The target is a putative addiction module antidote protein from Bdellovibrionales.

Target sequence: MAKGAEFKKYLSNKLLDPKFAAEYIVSAIEENDSDFLNQALGDVVKAHGIADLAEETGIARQAIYAMTSKKGNPTLQNINKILNAIGLEITIKAKKSAS

Starting nanobody, numbered sequentially along the chain: QVQLQESGGGLVQAGGSLRLSCAASGSTGPIFIMGWYRQAPGKQRELVAAILRNGSAYYANSVKGRFTISRDNAANTVYLQMNSLKPEDTAVYYCNVLERSSSFLGDSYWGQGTQVTVSS

Predicted complex (target, then binder):
Amino acid sequence: MAKGAEFKKYLSNKLLDPKFAAEYIVSAIEENDSDFLNQALGDVVKAHGIADLAEETGIARQAIYAMTSKKGNPTLQNINKILNAIGLEITIKAKKSAS
Amino acid sequence: QVQLQESGGGLVQAGGSLRLSCAASGSTGPIFIMGWYRQAPGKQRELVAAILRNGSAYYANSVKGRFTISRDNAANTVYLQMNSLKPEDTAVYYCNVLERSSSFLGDSYWGQGTQVTVSS
């Protein structure tokens, strides 16, 4: 029991590493499922601390909770603010050929 | 409830190889992380390797270059190819998966473990 709970502590700590957080979010984006993506973003913001992110970004805590819930609908501006606060930036690259 | 079926453990001489498998069944949501942990007698359970749905893999430093994790998303199965095994790799190896849910970091499920013994 206690050993199983430590896996989430390990993962929570890994989400503080920008490289891992980026791959975690990218993996969720590739599911093409906004509910899944919102929940993955929620994991990342909770691991970093929602109070600290709210202070840094100027986004209200309740707004951060709402936008990262399963049915959230975050604005691009708010997504960008949160990602920058955790050491990430949005970039665009050409989509690969369909295969 | 997600159920995990592990296989592939056993006894092998140092320098040998083993391949572990773990199949997940009964999931109701996406399994977004699969991984392998190990526990030697008297020690805490430690991460060996983890893999995201898109194939991004992460390894403990002690196994990097010798172990390869992979997954088959259609079969909800994770594999661990263990090469160049050392006596220090001796442990019970546990499969772990995270299923997406409303909980922080999803829901965690553990296999019962498979013994890997590396003789010198």
């Amino acid at each position: 029991m206690a050993k199983g709970a430590e896996f989430k502590k390990y993962l929570s700590n890994k989400l503080l590493d920008p490289k891992f957080a980026a791959e975690y979010i990218v993996s969720a984006i590739e599911e093409n499922d906004s509910d899944f993506l919102n929940q993955a973003l929620g994991d990342v913001v909770k691991a970093h601390g929602i109070a600290d992110l709210a202070e840094e970004t100027g986004i209200a805590r309740q707004a951060i909770y709402a936008m990262t819930s399963k049915k959230g609908n975050p604005t691009l501006q708010n997504i960008n603010k949160i990602l920058n606060a955790i050491g990430l930036e949005i970039t665009i690259k050409a989509k690969k050929s369909a295969s | 409830q997600v159920q995990l079926q592990e296989s592939g453990g056993g006894l092998v001489q140092a320098g040998g190889s083993l391949r572990l498998s773990c199949a997940a069944s009964g999931s109701t949501g996406p399994i977004f992380i699969m991984g392998w942990y190990r526990q030697a007698p008297g020690k805490q359970r430690e991460l060996v390797a983890a893999i995201l749905r898109n194939g991004s893999a992460y390894y403990a430093n002690s196994v990097k270059g010798r172990f390869t994790i992979s997954r088959d998303n259609a079969a909800n199965t994770v594999y661990l190819q263990m090469n160049s095994l050392k006596p220090e790799d001796t442990a019970v190896y546990y499969c772990n998966v995270l299923e997406r849910s409303s909980s922080f970091l999803g829901d965690s499920y553990w296999g019962q473990g498979t013994q890997v013994t590396v003789s010198s």

All structures and binding effects here are computed predictions, not experimental measurements.

## Step 1: Ser103Gly

We begin in the binder's CDR3 with Ser103Gly, which scores level with the starting design. Serine only grazes the target's Asp43, and glycine does the same, so the hydroxyl seems to contribute little. We keep serine.

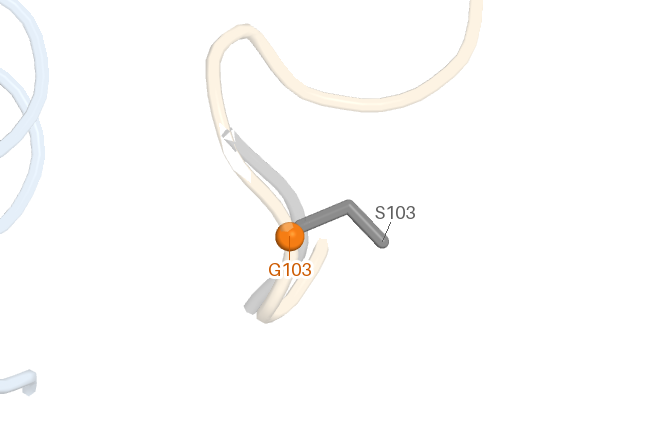
Ser103Gly, with no target residue near enough to draw; close-ups show old side chains in gray, new ones in orange and target residues in blue. Dashes in these pictures mark polar contacts in a single prediction; the discussion ignores those that don't recur across predictions.

## Step 2: Arg100Asn

Arg100Asn, also in CDR3, is expected to reduce affinity. Arginine hydrogen-bonds to the target's Tyr24 and forms a salt bridge with Asp43. Asparagine still rests against the target's Phe36 and Gln39, but makes neither polar link, probably because it lacks the reach and charge. Arginine stays.

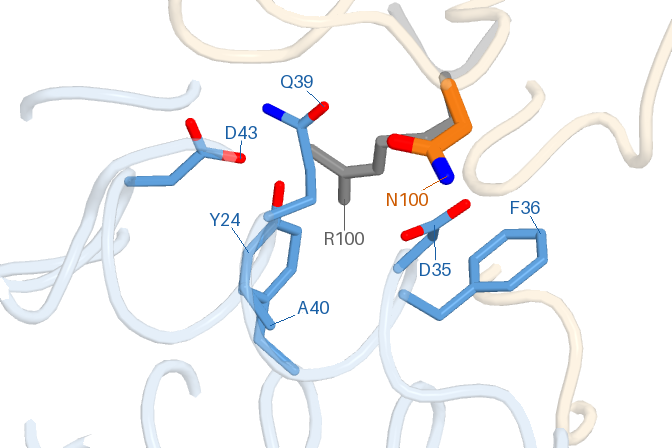
Arg100Asn beside target Tyr24, Phe36, Gln39 and Asp43.

## Step 3: Phe32Lys, Tyr58Asp and Phe104Tyr

This step changes all three loops, with Phe32Lys, Tyr58Asp and Phe104Tyr, and is computed to be favorable. In CDR1, Lys32 keeps phenylalanine's packing against the target's Tyr24 and Phe36, adding a hydrogen bond to Tyr24 and a salt bridge to Asp43. In CDR2, Asp58 trades contact with the target's Phe20 for a hydrogen bond to Tyr10 and a salt bridge to Lys14. In CDR3, Tyr104 adds hydrogen bonds to the target's Ser12 and the backbone of Ala47.

Better polar pairing plausibly explains the gain, though we cannot credit any one substitution. All three enter the current lead.

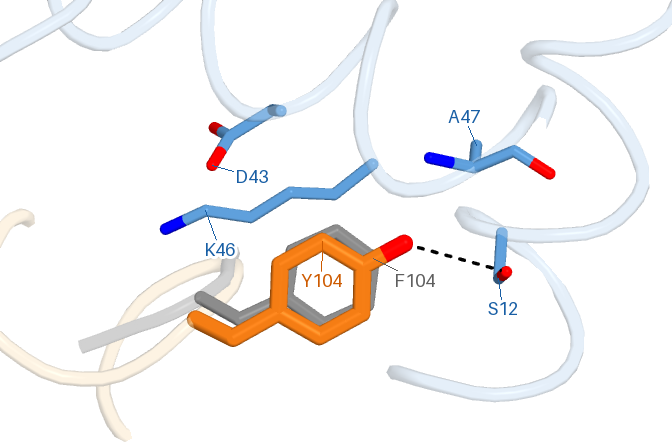
Phe104Tyr with target Ser12, Asp43, Lys46 and Ala47.

## Step 4: Leu98Phe

Next, Leu98Phe in CDR3 scores below the current lead. Both side chains touch the target's Phe7, Lys8 and Leu11, but the neighbors adjust: the binder's Ile33 leaves Phe7 for Leu11 and Tyr24, and its Tyr104 loses the bond to Ala47. The ring may fit this spot less comfortably, and leucine remains.

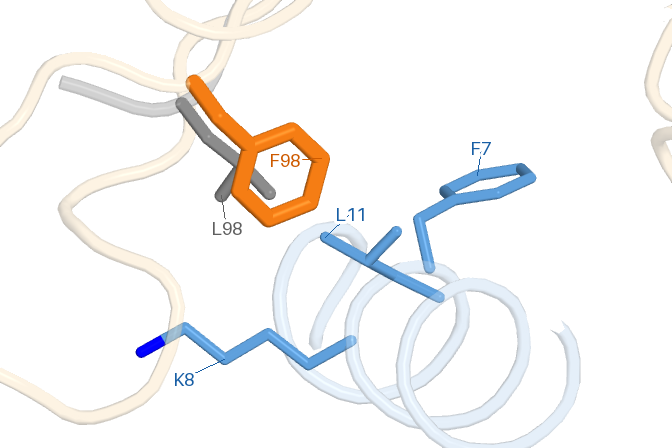
Leu98Phe against target Phe7, Lys8 and Leu11.

## Step 5: Ser56Glu, Ser102Asn and Tyr104Glu

Together, Ser56Glu, Ser102Asn and Tyr104Glu are expected to reduce affinity sharply. In CDR2, Glu56 puts a negative charge beside the target's Glu23, where serine sat. Position 102 merely swaps one glancing contact for another. Glu104 gives up tyrosine's packing and bonds, leaving just a backbone hydrogen bond with the target's Lys46. Repulsion and lost packing could both contribute, and the set is dropped.

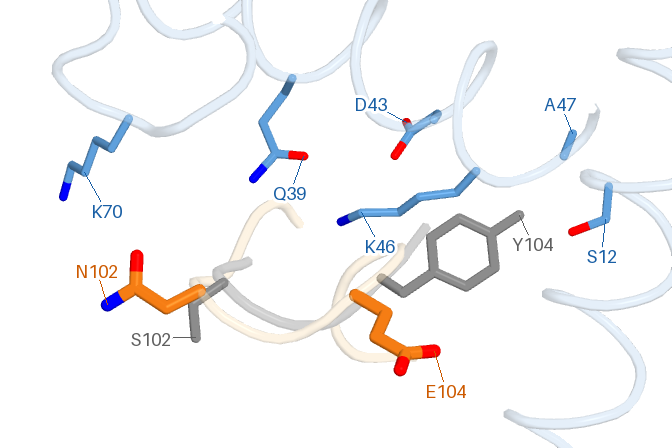
Tyr104Glu and Ser102Asn near target Ser12, Gln39, Asp43, Lys46, Ala47 and Lys70.

## Step 6: Ser56Thr

At the same CDR2 position, Ser56Thr is expected to enhance affinity. Threonine keeps serine's contact with the target's Glu23 and adds a hydrogen bond to it. Its branched side chain may hold the hydroxyl in a better orientation. Although the binder's Tyr104 loses its bond to the target's Ser12, this design becomes the current lead.

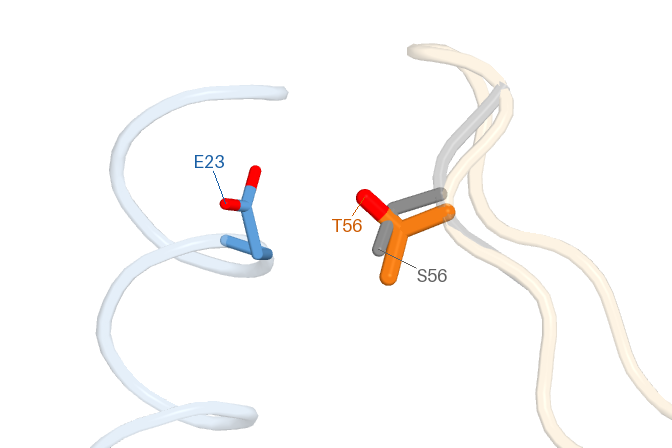
Ser56Thr next to target Glu23.

## Step 7: Ile33Tyr, Gly35Trp and Leu98Phe

Now Ile33Tyr and Gly35Trp in CDR1 join Leu98Phe, and the result scores far below the current lead. All three original residues face the target's Phe7, with Ile33 and Leu98 also meeting Leu11. The variant has no reliable predicted binding mode, so we can only suspect that three large rings overcrowd this patch. None is kept.

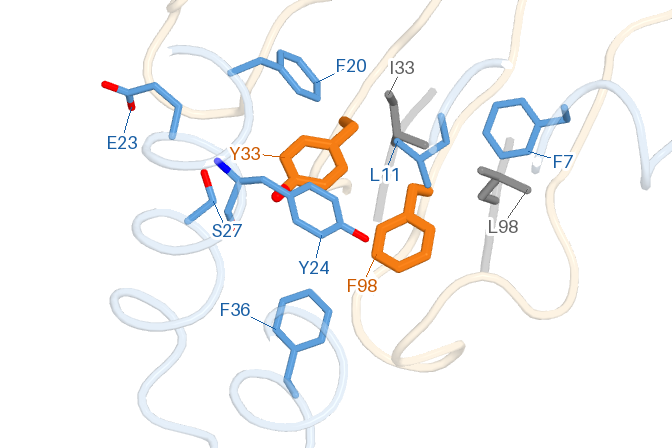
Ile33Tyr and Leu98Phe with target Phe7, Leu11, Phe20, Tyr24 and nearby residues.

## Step 8: Tyr104Gly, Leu105Ser and Gly106Pro

Rewriting a stretch of CDR3 with Tyr104Gly, Leu105Ser and Gly106Pro is computed to be strongly unfavorable. Tyrosine lay against the target's Asp43 and Lys46, while glycine scarcely reaches Lys46. Leucine covered the target's Lys8, Leu11, Ser12 and Asp43, while serine finds no lasting partner. Pro106 preserves the backbone bond to the target's Lys8, so lost side-chain packing is the likelier explanation. We leave the loop as it was.

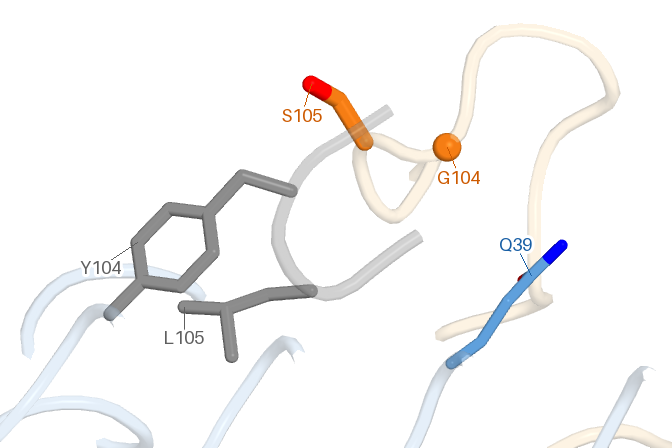
Leu105Ser and Tyr104Gly near target Gln39, with the old binder overlaid on the new pose.

## Step 9: Leu52Ile

Leu52Ile in CDR2 is computed to be about neutral. Both isomers nestle against the target's Phe20, Glu23 and Tyr24, suggesting that either branching pattern suits this surface. We keep leucine.

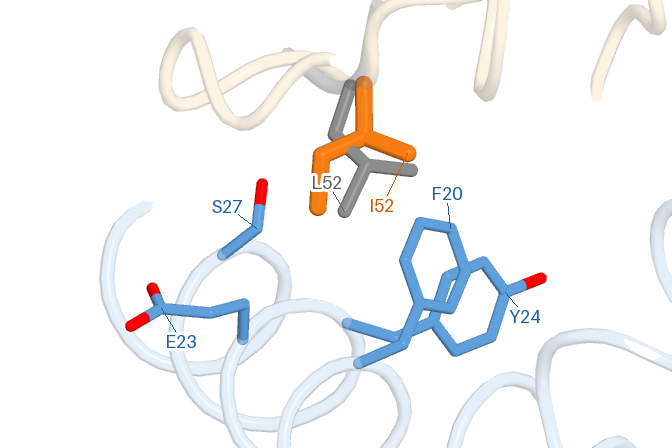
Leu52Ile among target Phe20, Glu23, Tyr24 and Ser27.

## Step 10: Tyr104His

With Tyr104His, predicted affinity is essentially unchanged. Histidine retains the backbone bond to the target's Lys8 and the packing on Lys46, but loses the Asp43 and Ala47 contacts. Those two appear dispensable here, at least while a ring remains. Tyrosine stays.

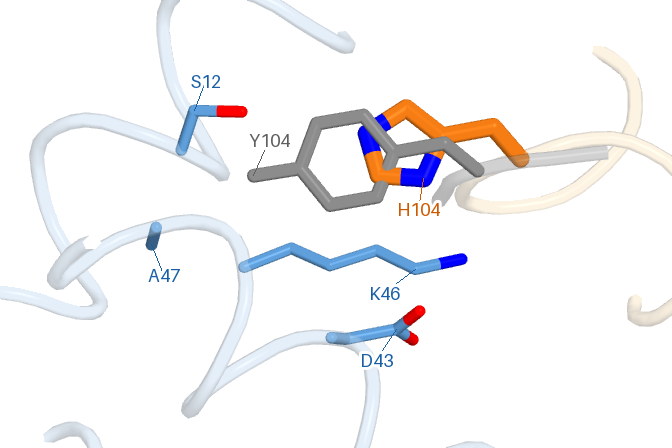
Tyr104His beside target Ser12, Asp43, Lys46 and Ala47.

## Step 11: Ser108Ala

Late in CDR3, Ser108Ala scores above the current lead. Both residues lie against the target's Gly4. A methyl group may suit that spot better than a hydroxyl with no bonding partner on the target, but no new contact accounts for the gain. Ala108 is carried forward.

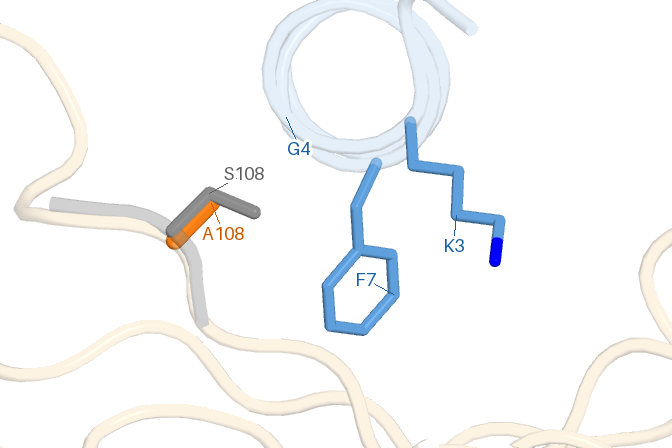
Ser108Ala near target Lys3, Gly4 and Phe7.

## Step 12: Asn54Tyr

Asn54Tyr in CDR2 is computed to be unfavorable. Asparagine hydrogen-bonds to the target's Glu23 and touches Ser27. Tyrosine spreads over both and reaches Glu30, but now bonds to Glu23 through the backbone, and the binder's neighboring Arg53 loses packing against the target's Glu31. The broader contact may not repay those changes, and asparagine remains.

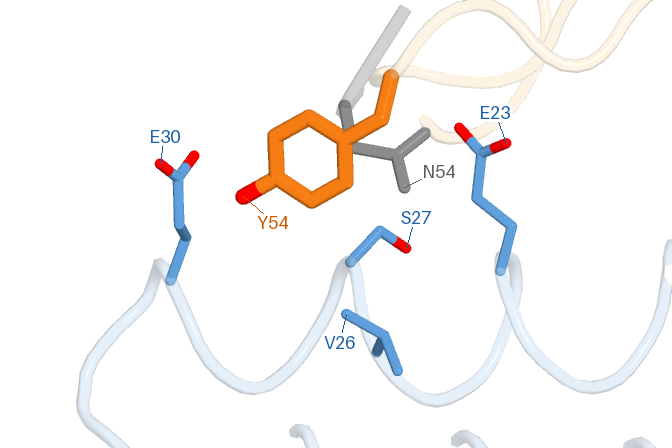
Asn54Tyr along target Glu23, Val26, Ser27 and Glu30.

## Step 13: Ile33Val

Back in CDR1, Ile33Val scores about even with the current lead. Valine reaches the target's Phe7 and Leu11 just as isoleucine does, so the extra carbon seems unnecessary. With nothing gained, isoleucine stays.

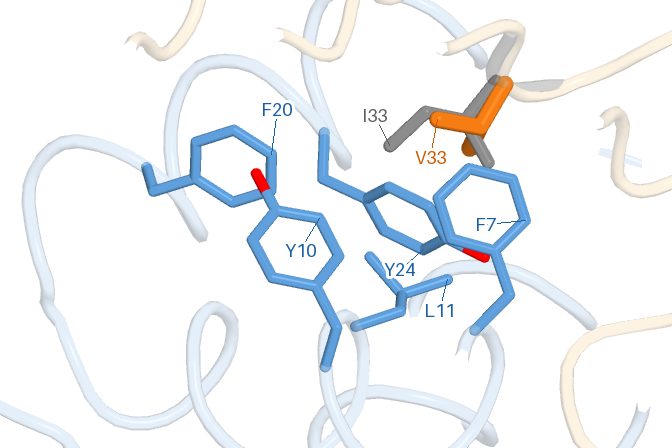
Ile33Val facing target Phe7, Tyr10, Leu11, Phe20 and Tyr24.

## Step 14: Ile31Leu

Nearby, Ile31Leu is expected to leave affinity about the same. Neither side chain makes a persistent contact with the target, which probably explains the indifference. The current lead is unchanged.

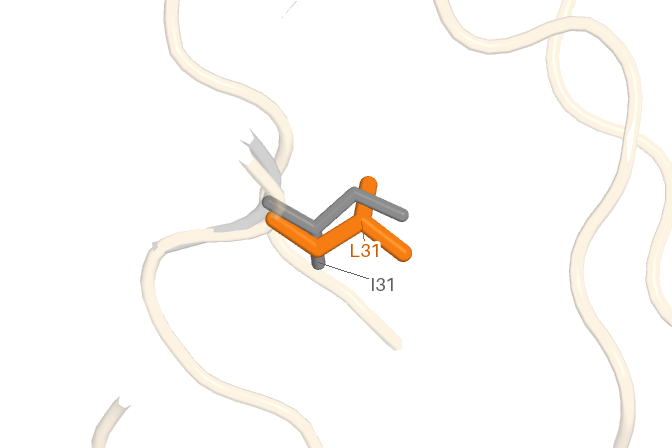
Ile31Leu, with no target residue close enough to show.

## Step 15: Arg53Lys, Asp58Gly and Gly106Ile

The combination of Arg53Lys, Asp58Gly and Gly106Ile is expected to reduce affinity greatly. Beforehand, the binder's Arg53 and Asp58 form salt bridges with the target's Glu31 and Lys14, and its Gly106 bonds through the backbone to Lys8. Afterward, no dependable pose emerges. Glycine cannot replace aspartate's charge, and isoleucine may strain CDR3, but we cannot separate the causes. All three are discarded.

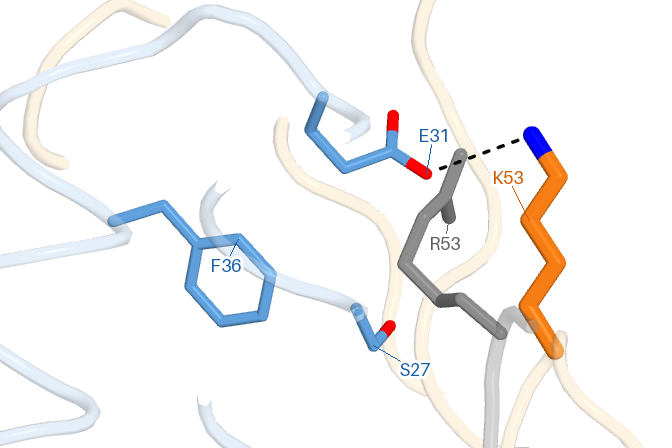
Arg53Lys with target Ser27, Glu31 and Phe36.

## Step 16: Leu98Asn

Leu98Asn is computed to be highly unfavorable. Of leucine's target partners, Phe7, Lys8 and Leu11, asparagine keeps only Phe7. The binder's Ile33 and framework Tyr37 also lose their contacts with Leu11 and Phe7, respectively. A shorter, polar side chain probably loosens this hydrophobic cluster, so leucine stays.

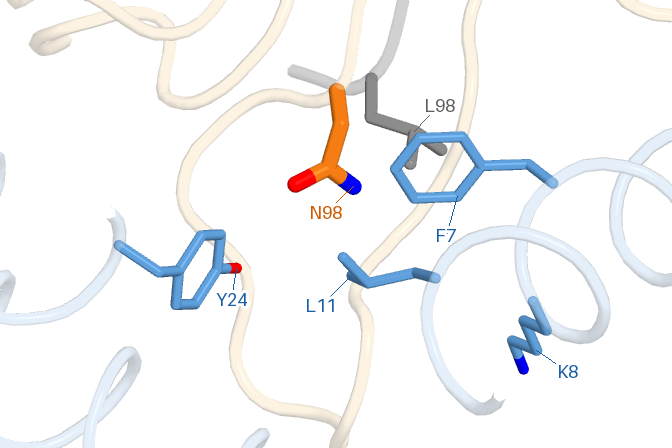
Leu98Asn near target Phe7, Lys8, Leu11 and Tyr24.

## Step 17: Leu52Glu

Leu52Glu falls far below the current lead in score. Glutamate keeps the target's Phe20 and gains a salt bridge to Lys14, but loses leucine's packing on Glu23 and Tyr24 and sits near the like charges of Asp17 and Glu23. The whole pose shifts, pulling the binder's Pro30 and Lys32 off the target's Phe36. An acid seems poorly suited to this aromatic, acid-edged surface, and we drop it.

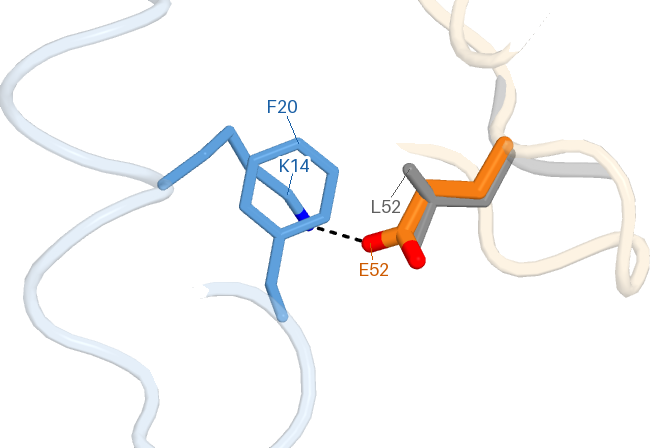
Leu52Glu with target Lys14 and Phe20, the old binder overlaid on the new pose.

## Step 18: Leu98Trp

Returning to CDR3, Leu98Trp is expected to lower affinity substantially. Tryptophan touches the target's Phe7 and Lys8 but misses Leu11. Along the loop, the binder's Tyr104, Leu105 and Gly106 lose links to the target's Ala47, Ser12 and Lys8, respectively. With phenylalanine and asparagine also scoring lower, this site appears to select for both shape and hydrophobicity. Leucine remains.

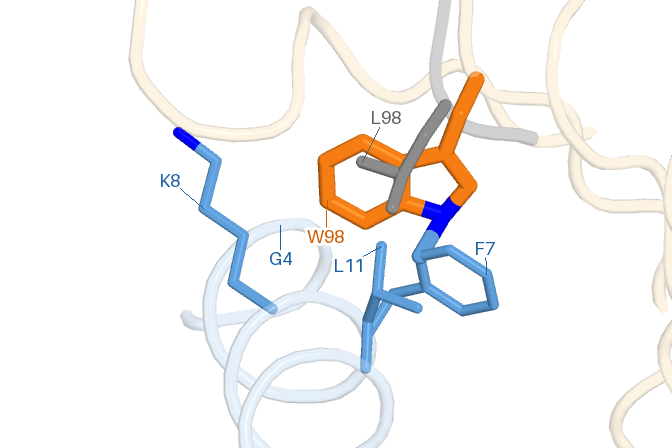
Leu98Trp against target Gly4, Phe7, Lys8 and Leu11.

## Step 19: Leu52Trp, Asn96Tyr and Arg100His

Combining Leu52Trp, Asn96Tyr and Arg100His is computed to be markedly unfavorable. Trp52 keeps only Tyr24 of leucine's target partners, while Tyr96, in CDR3, touches the target's Phe7 as asparagine did. In the current lead, Arg100 forms a salt bridge with the target's Asp33 and a hydrogen bond to Gln39; histidine loses both, bonding to Asp35 instead. Poorer fit and lost charge pairing may both matter, and the set is not kept.

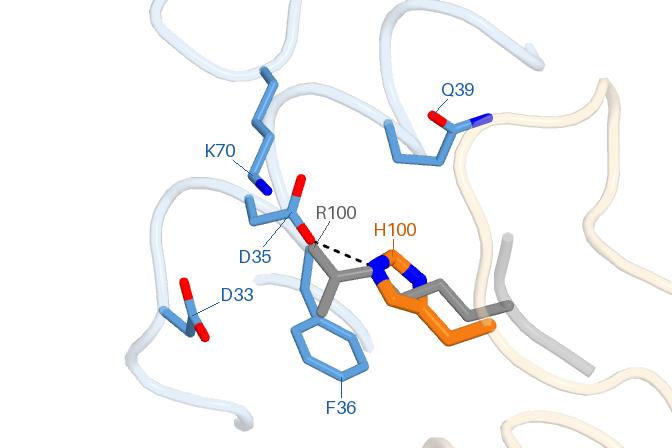
Arg100His among target Asp33, Asp35, Phe36, Gln39 and Lys70.

## The resulting design

The best design overall comes from step 11 and carries Phe32Lys, Ser56Thr, Tyr58Asp, Phe104Tyr and Ser108Ala. It scores far above the start, with a confidently predicted interface.

Final sequence: QVQLQESGGGLVQAGGSLRLSCAASGSTGPIKIMGWYRQAPGKQRELVAAILRNGTADYANSVKGRFTISRDNAANTVYLQMNSLKPEDTAVYYCNVLERSSSYLGDAYWGQGTQVTVSS

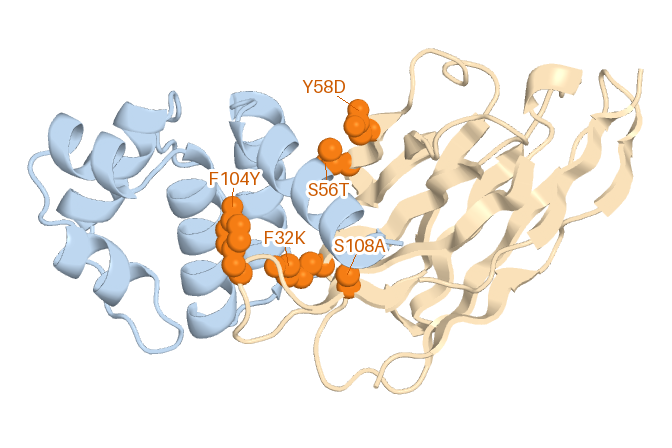
The final complex, with the target in pale blue, the binder in pale orange and side chains that differ from the start as orange spheres.

So what does this target want? The predictions favor moderately sized aliphatic side chains on its hydrophobic patches. Over the target's Phe7 and Leu11, that means leucine at binder position 98 and isoleucine or valine at 33. Against the target's Phe20 and Tyr24, it means leucine or isoleucine at 52. In CDR3, they also favor tyrosine or histidine at 104 and alanine at 108, with Leu105 supported only by a combined change.

Around those patches, the predictions favor matched polar partners: the binder's Asn54 and Thr56 for the target's Glu23, and its Arg100 for nearby aspartates. The binder's Lys32, Arg53 and Asp58 pair with the target's Asp43, Glu31 and Lys14, though none is tested alone.

They disfavor rings or asparagine at binder position 98, tyrosine at 54, acids near the target's Glu23, and stripping the side chains from 104 and 105 together.